Interviewer: The target is a creatininase family protein: MMRFEELTSPEVASLDRDRTVFILPLGSVEQHGNHMPLGTDTLLAHAVSLAAAERSPGKTAVLPPPWYGFSAHHMRFPGSVTLKAETLMAVAEDIVGSLVSHGFRRILIVNGHGGNGGVIDLLASKLGHRHYGKARIAALTYFQLAREAIAALRRSEAGGMGHACEFETAMIQHIRPELVKMERAVATYPDPGSSYLTTDLLGGSAIKTYLDFADLSPTGTLGDPALATPDAGGKFFEAVVGELAAFIEDFRGWAIAEQPK

The starting minibinder is: GYIYEDEPDPEPDPARRYFRIQARYSGADAVRNLDRVLADGNPSGRKRRHLRRRIRSALALLEQYGLSDTADYARLKAYLQ

Predicted structure:
Amino acid sequence: MMRFEELTSPEVASLDRDRTVFILPLGSVEQHGNHMPLGTDTLLAHAVSLAAAERSPGKTAVLPPPWYGFSAHHMRFPGSVTLKAETLMAVAEDIVGSLVSHGFRRILIVNGHGGNGGVIDLLASKLGHRHYGKARIAALTYFQLAREAIAALRRSEAGGMGHACEFETAMIQHIRPELVKMERAVATYPDPGSSYLTTDLLGGSAIKTYLDFADLSPTGTLGDPALATPDAGGKFFEAVVGELAAFIEDFRGWAIAEQPK
Amino acid sequence: GYIYEDEPDPEPDPARRYFRIQARYSGADAVRNLDRVLADGNPSGRKRRHLRRRIRSALALLEQYGLSDTADYARLKAYLQ
């Protein structure tokens, strides 16, 4: 039921078109340091979405993720694969458009990759305008939604949760421990070159600029993955799932604008 | 090209060669950071803890891949002693 691609066509026909929330998970296939799988962002966005959808069985469906994201800043590391930002946007636009054309009215993009941030901001606006009067479209990055809950659990100091870090490593250890090679983990603390810039997942900056990962981190890691444990990963995961599940229920109740007479 | 593709290294195993080159660059980066920090005066508190953690991480990587005989290793090791 939760996995849209596992429903049969008649089962989709029986869904409540007004109230069913559809989640499109977005992520990336990109380097995550020496110890983490390339699919980390997509695996996490997908797993968090599925666990949150389980809190409303039959009322929330999770689409299969398209896997690839905008990862140009990782392309100097082996294994990274990028879409153009415009291609990622077009893929998401077509998927959402298909759902709206079938009469589904509540579509949530759940992003797990920081580099997709600008794309999902623009997507929310473009799709909201395009489907005005027919559907509500929202987009979020799951670890930003859960910022306070993650901060309450983190052990690393500022700068320690950037990439393939305590948070992401612990989260993958919780859902897919077999994919983590902790003997290869290396701590790397970024120097972004300005007090106006941050590489911490929980931080924010008013300044937008391109930072190539080869310039930031010789190992591809930003932070201290050695602080990760599976138990901490379980706590992070439950906190994130709880915040997303609460938002899904709020979003299910959002008003849908009516076309002018 | 990929990061490190142009860096020579005598290690015959391609995977270990990649990690050895990465370790050398990590050590060099840690030395540059150490020298930059010290140019601004002696660090204290949180800044000192971050510096020492970065140095220990680079030393561990250099040791793991057989690079304890490098000048960068010696520089970083001397600071911690």
């Amino acid at each position: 039921m939760m996995r849209f691609e596992e429903l049969t066509s008649p089962e989709v026909a029986s869904l409540d078109r007004d109230r069913t929330v559809f989640i499109l998970p977005l992520g990336s296939v990109e380097q995550h340091g020496n110890h983490m799988p390339l699919g980390t962002d997509t695996l996490l966005a997908h797993a968090v979405s599925l666990a949150a959808a389980e809190r409303s069985p039959g009322k929330t469906a999770v689409l299969p993720p398209p896997w690839y994201g905008f990862s140009a800043h990782h392309m100097r590391f082996p294994g990274s694969v990028t879409l153009k930002a415009e291609t990622l946007m077009a893929v998401a636009e077509d998927i959402v458009g298909s759902l709206v054309s079938h009469g589904f009215r509540r579509i949530l993009i759940v992003n797990g990759h920081g580099g997709n941030g600008g794309v999902i901001d623009l997507l929310a606006s473009k799709l909201g305008h395009r489907h005005y009067g027919k559907a509500r479209i929202a987009a979020l990055t799951y670890f930003q939604l859960a910022r306070e809950a993650i901060a309450a659990l983190r052990r690393s100091e500022a700068g320690g949760m950037g990439h393939a870090c305590e948070f992401e490593t612990a989260m993958i250890q919780h859902i897919r421990p077999e994919l983590v090679k902790m003997e290869r983990a290396v701590a790397t603390y970024p120097d972004p070159g300005s007090s106006y810039l941050t590489t911490d997942l929980l931080g924010g900056s008013a300044i937008k600029t391109y930072l190539d990962f080869a310039d930031l981190s010789p190992t591809g890691t930003l932070g201290d993955p050695a602080l990760a444990t599976p138990d901490a990963g379980g706590k992070f995961f439950e906190a994130v799932v709880g915040e997303l599940a609460a938002f899904i229920e709020d979003f299910r109740g959002w008003a849908i604008a009516e076309q002018p007479k | 090209g990929y990061i490190y593709e142009d860096e020579p290294d005598p290690e015959p195993d391609p995977a270990r060669r990649y990690f050895r080159i990465q370790a050398r660059y990590s050590g060099a980066d840690a030395v540059r950071n150490l020298d930059r920090v010290l140019a601004d005066g002696n660090p204290s508190g949180r800044k000192r803890r971050h510096l020492r953690r970065r140095i220990r991480s680079a030393l561990a990587l250099l040791e793991q891949y057989g690079l304890s005989d490098t000048a960068d290793y010696a520089r970083l090791k001397a600071y911690l002693q």

Designer: Every structure and binding effect discussed here is predicted, not measured.

Interviewer: What does S26A/S57V do, with one mutation in each of the binder's first two helices?

Designer: Predicted binding is weaker, so the start remains the baseline. Ser26 grazes the target's Pro218 and Thr219, while Ser57 rests against its Ala187. The variant cannot be placed reliably on the target, and neither mutation can be singled out.

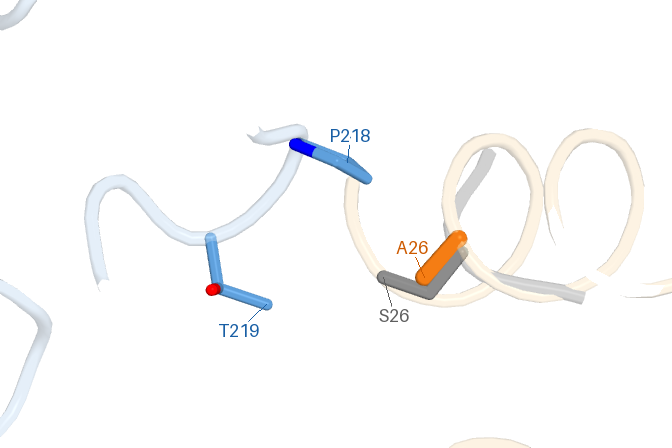
S26A is laid onto the earlier design's pose near target Pro218 and Thr219, with the old side chain gray, the new one orange and target residues blue. Throughout, dashed lines are the polar contacts of just the one model drawn; the text goes by what most predictions agree on, which may be fewer bonds.

Interviewer: And Y25M/R46Y, in the same helices?

Designer: Computed binding is about the same, and neither is kept. Binder position 25 only brushes the target's Pro218 either way. Arg46 skims the target's Glu157, and tyrosine skims both that and Ala158. Such marginal contacts probably leave little to gain or lose.

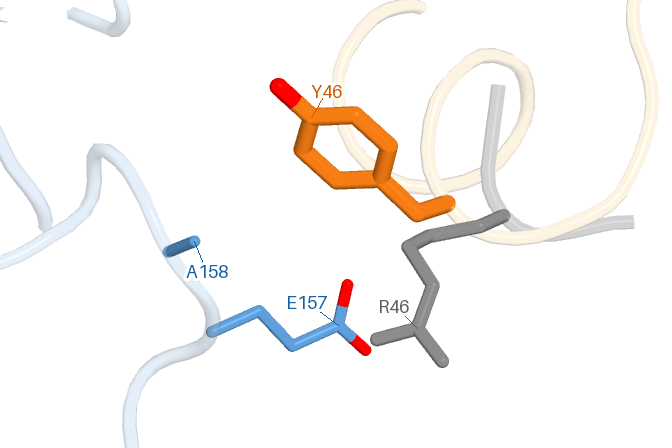
R46Y is shown beside target Glu157 and Ala158.

Interviewer: What about F19L/N33I, both in helix 1?

Designer: The variant is about as likely to bind, by the model, so the baseline stays. Leu19 lies against the target's Asn34 as phenylalanine does. Ile33 makes fuller contact with the target's Asp191 than asparagine does, but a hydrocarbon has little to offer a carboxylate.

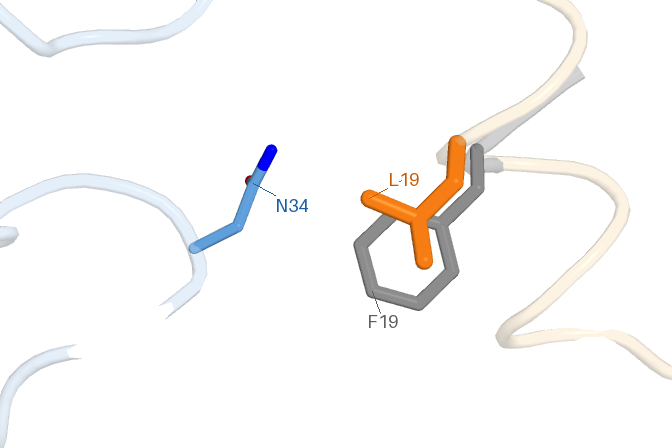
F19L is shown with target Asn34.

Interviewer: How does A15E/D29F, also in helix 1, fare?

Designer: It is a better predicted binder and becomes the baseline. Ala15 has no steady partner, whereas Glu15 forms a salt bridge with the target's Arg184. Asp29 hardly reaches the target's Pro218, but the phenylalanine ring settles against Asp215, Leu216 and Pro218. The charge pair, the added packing or both could be responsible.

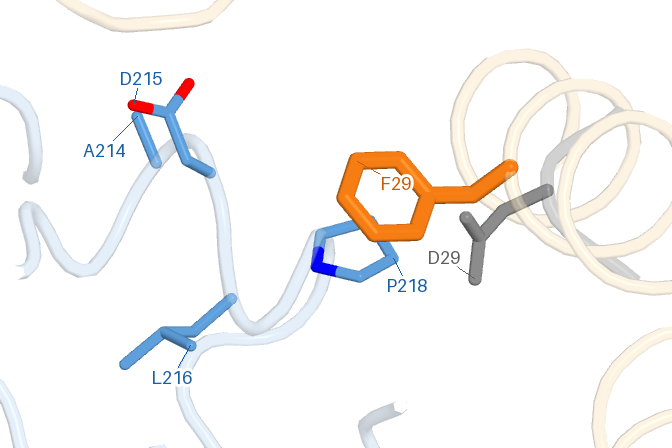
D29F is shown with target Ala214, Asp215, Leu216 and Pro218.

Interviewer: What happens with F19W on that baseline?

Designer: Computed binding goes down, and Phe19 stays. Tryptophan keeps the contact with the target's Asn34 and adds its Arg184, while binder Tyr4 gains packing against target Pro218. These added contacts don't explain the decline.

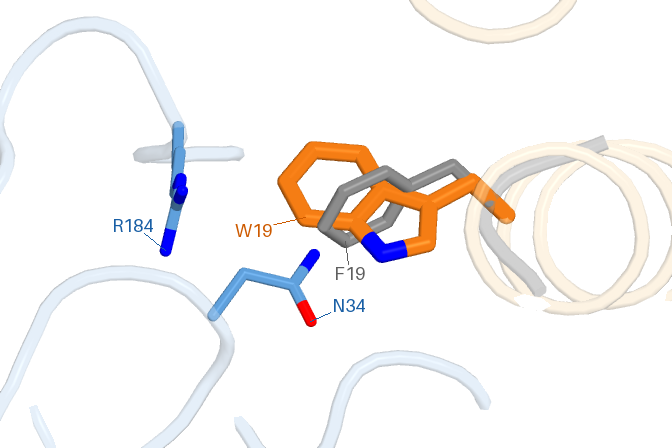
F19W is shown near target Asn34 and Arg184.

Interviewer: And F29K?

Designer: That is computed to be unfavorable and is dropped. Lysine hydrogen-bonds to the backbone of the target's Asp215 and still meets Pro218, but gives up the ring's packing against Asp215 and Leu216. Binder Arg54 also loses its hydrogen bond to the backbone of target Tyr189. A flexible, charged chain seems a poor substitute for a broad ring here.

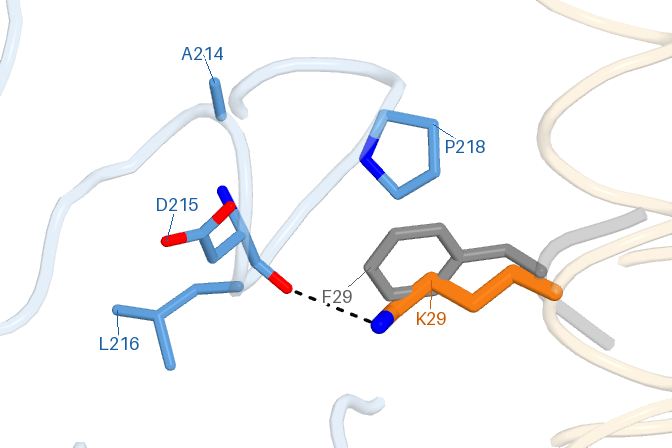
F29K is shown with target Asp215, Leu216 and Pro218.

Interviewer: What does Y2H do in the binder's opening loop?

Designer: Predicted binding is essentially unchanged, and Tyr2 stays. Tyrosine touches the target's Phe77 and Pro78, histidine only Pro78. A backbone hydrogen bond from binder Gly1 to target Arg76 also disappears, suggesting that neither lost contact is critical.

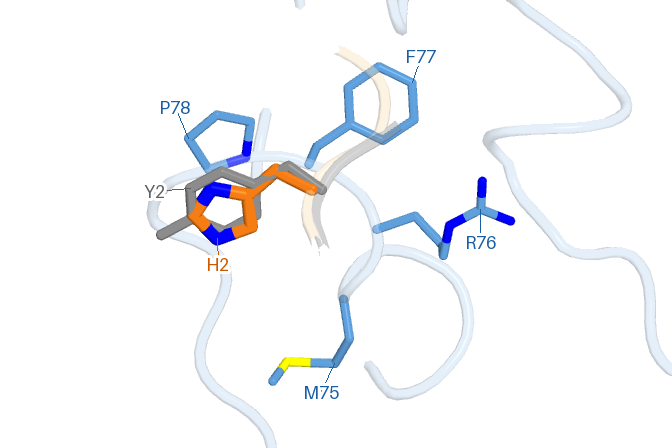
Y2H is shown beside target Arg76, Phe77 and Pro78.

Interviewer: How about F19L/F29D?

Designer: This variant is less likely to bind, by the model, and is set aside. Leu19 still meets the target's Asn34, but Asp29 retains only a glancing contact with its Pro218, and the binder's Gly1 hydrogen bond goes. Since F19L is tolerated alongside N33I, the likelier cause is the small, charged aspartate, which cannot cover the patch as a ring does.

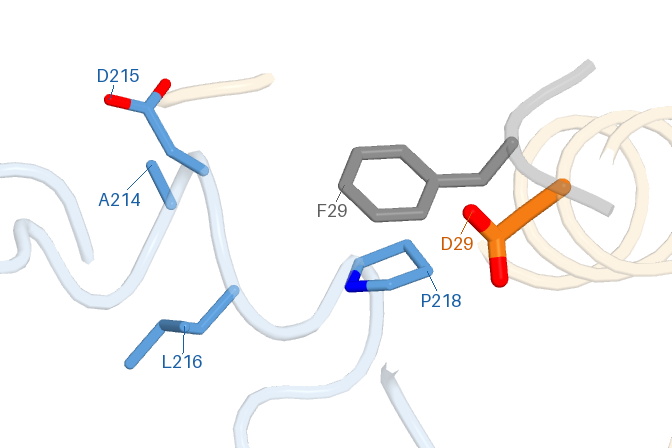
F29D is shown with target Asp215, Leu216 and Pro218.

Interviewer: What comes of Q22I, in helix 1?

Designer: It gives a poorer predicted binder, so Gln22 stays. Glutamine hydrogen-bonds to the target's Asn34 and leans on its Thr219. The variant has no dependable modelled arrangement, but isoleucine's side chain cannot make that bond, which plausibly helps position the helix.

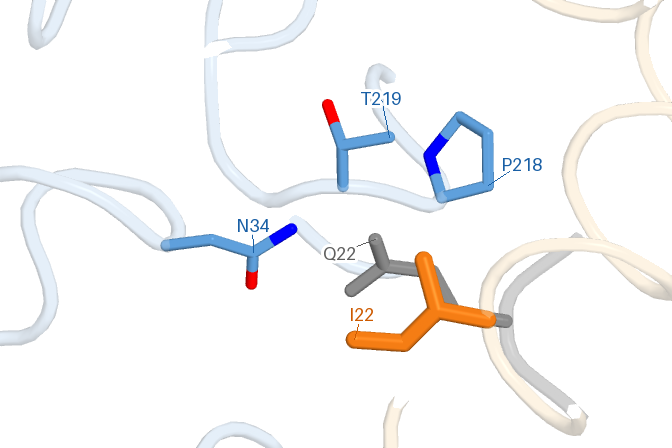
Q22I is shown near target Asn34, Pro218 and Thr219.

Interviewer: And N33K/H50N, across helices 1 and 2?

Designer: Predicted binding weakens, and neither is carried forward. In the baseline, Asn33 hydrogen-bonds to the target's Asp191, and His50 to its Glu157. Lys33 gains packing and a salt bridge with Asp191, while Asn50 scarcely reaches Glu157. The loss at position 50 may outweigh the new charge pair, though their effects aren't separated.

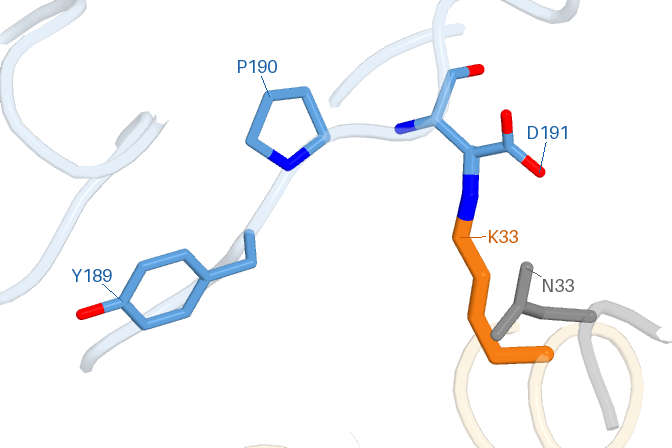
N33K is shown with target Tyr189, Pro190 and Asp191.

Interviewer: What does F29V do?

Designer: Computed binding drops, leaving the baseline as it is. Valine reaches the target's Pro218 but not Asp215 or Leu216. Elsewhere in the binder, Tyr4 gains packing against Pro218 and Gly1 loses its hydrogen bond. Being hydrophobic is apparently not enough at position 29 without size and reach.

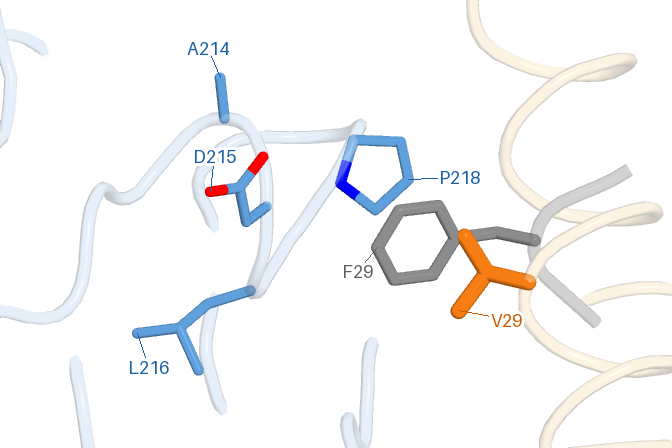
F29V is shown with target Asp215, Leu216 and Pro218.

Interviewer: And F29Y?

Designer: Predicted binding is stronger, making this the baseline. Tyrosine keeps a ring against the target's Leu216 and Pro218 and adds hydrogen bonds to the backbones of its Asp191 and Leu216. Binder His50 gains contacts with target Ala158 and Tyr189, while binder Ser57 loses its packing against Ala187. The hydroxyl probably helps by anchoring the ring to nearby backbone groups.

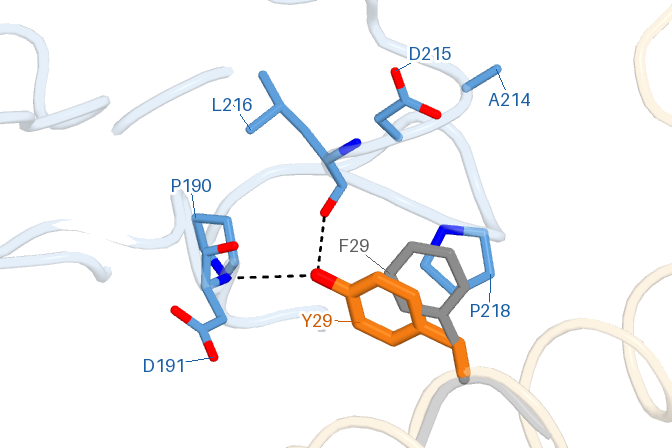
F29Y is shown with target Asp191, Leu216 and Pro218.

Interviewer: How does I3Y fare in the opening loop?

Designer: It is computed to be unfavorable, so Ile3 stays. Both residues form a backbone-to-backbone hydrogen bond with the target's Arg76 and touch its Phe77 and Ala214. Tyrosine gives up packing against Arg76 to contact target Pro218 and hydrogen-bond to its backbone. Despite some new packing elsewhere, binder Tyr4 loses its own bond to Pro218, Ser26 its contact there, and Gly1 its bond to Arg76. The larger ring may displace its neighbors.

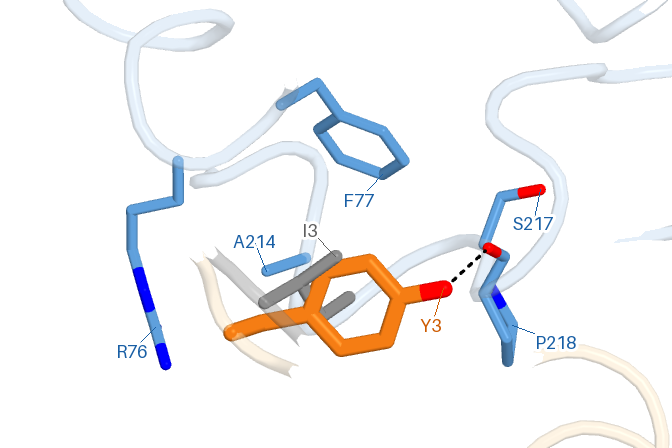
I3Y is shown among target Arg76, Phe77, Ala214 and Pro218.

Interviewer: What about R54N, in helix 2?

Designer: Computed binding goes up, and the mutation is kept. Both residues lie against the target's Tyr189 and hydrogen-bond to its backbone, so the direct contacts don't explain the gain. Binder Arg46 now rests on target Glu157 and Ala158, and binder Arg53 on target Ala187, though His50 loses its hydrogen bond to Ala158. Perhaps the shorter side chain lets neighboring arginines settle.

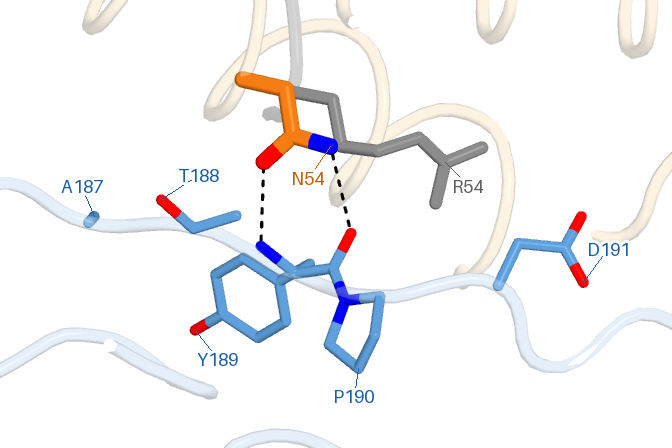
R54N is shown with target Ala187, Tyr189 and Asp191.

Interviewer: Which design comes out best overall?

Designer: The one carrying A15E/D29Y/R54N, a far better predicted binder than the start, with a confidently modelled interface: GYIYEDEPDPEPDPERRYFRIQARYSGAYAVRNLDRVLADGNPSGRKRRHLRRNIRSALALLEQYGLSDTADYARLKAYLQ

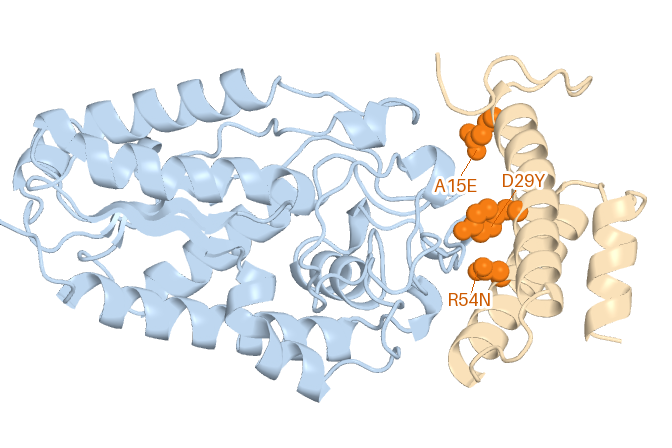
The final complex shows the target in pale blue and the binder in pale orange, with side chains that differ from the start as orange spheres.

Interviewer: So what does this target want from a binder?

Designer: The predictions most clearly favor an aromatic ring at binder position 29, over the target's Leu216 and Pro218, preferably tyrosine, which also bonds to the backbone. They favor Ile3 against the target's Arg76, Phe77 and Ala214, a hydrogen-bonding Gln22 at its Asn34, and a compact, polar Asn54 at its Tyr189. Binder Glu15, Arg36, Arg49 and Arg53 pair with target Arg184, Asp191, Glu157 and Asp224, respectively, although no variant isolates those salt bridges.

They disfavor small or charged residues at binder position 29, isoleucine at 22, and extra bulk in the form of tyrosine at 3 or tryptophan at 19, even where that bulk makes new contacts.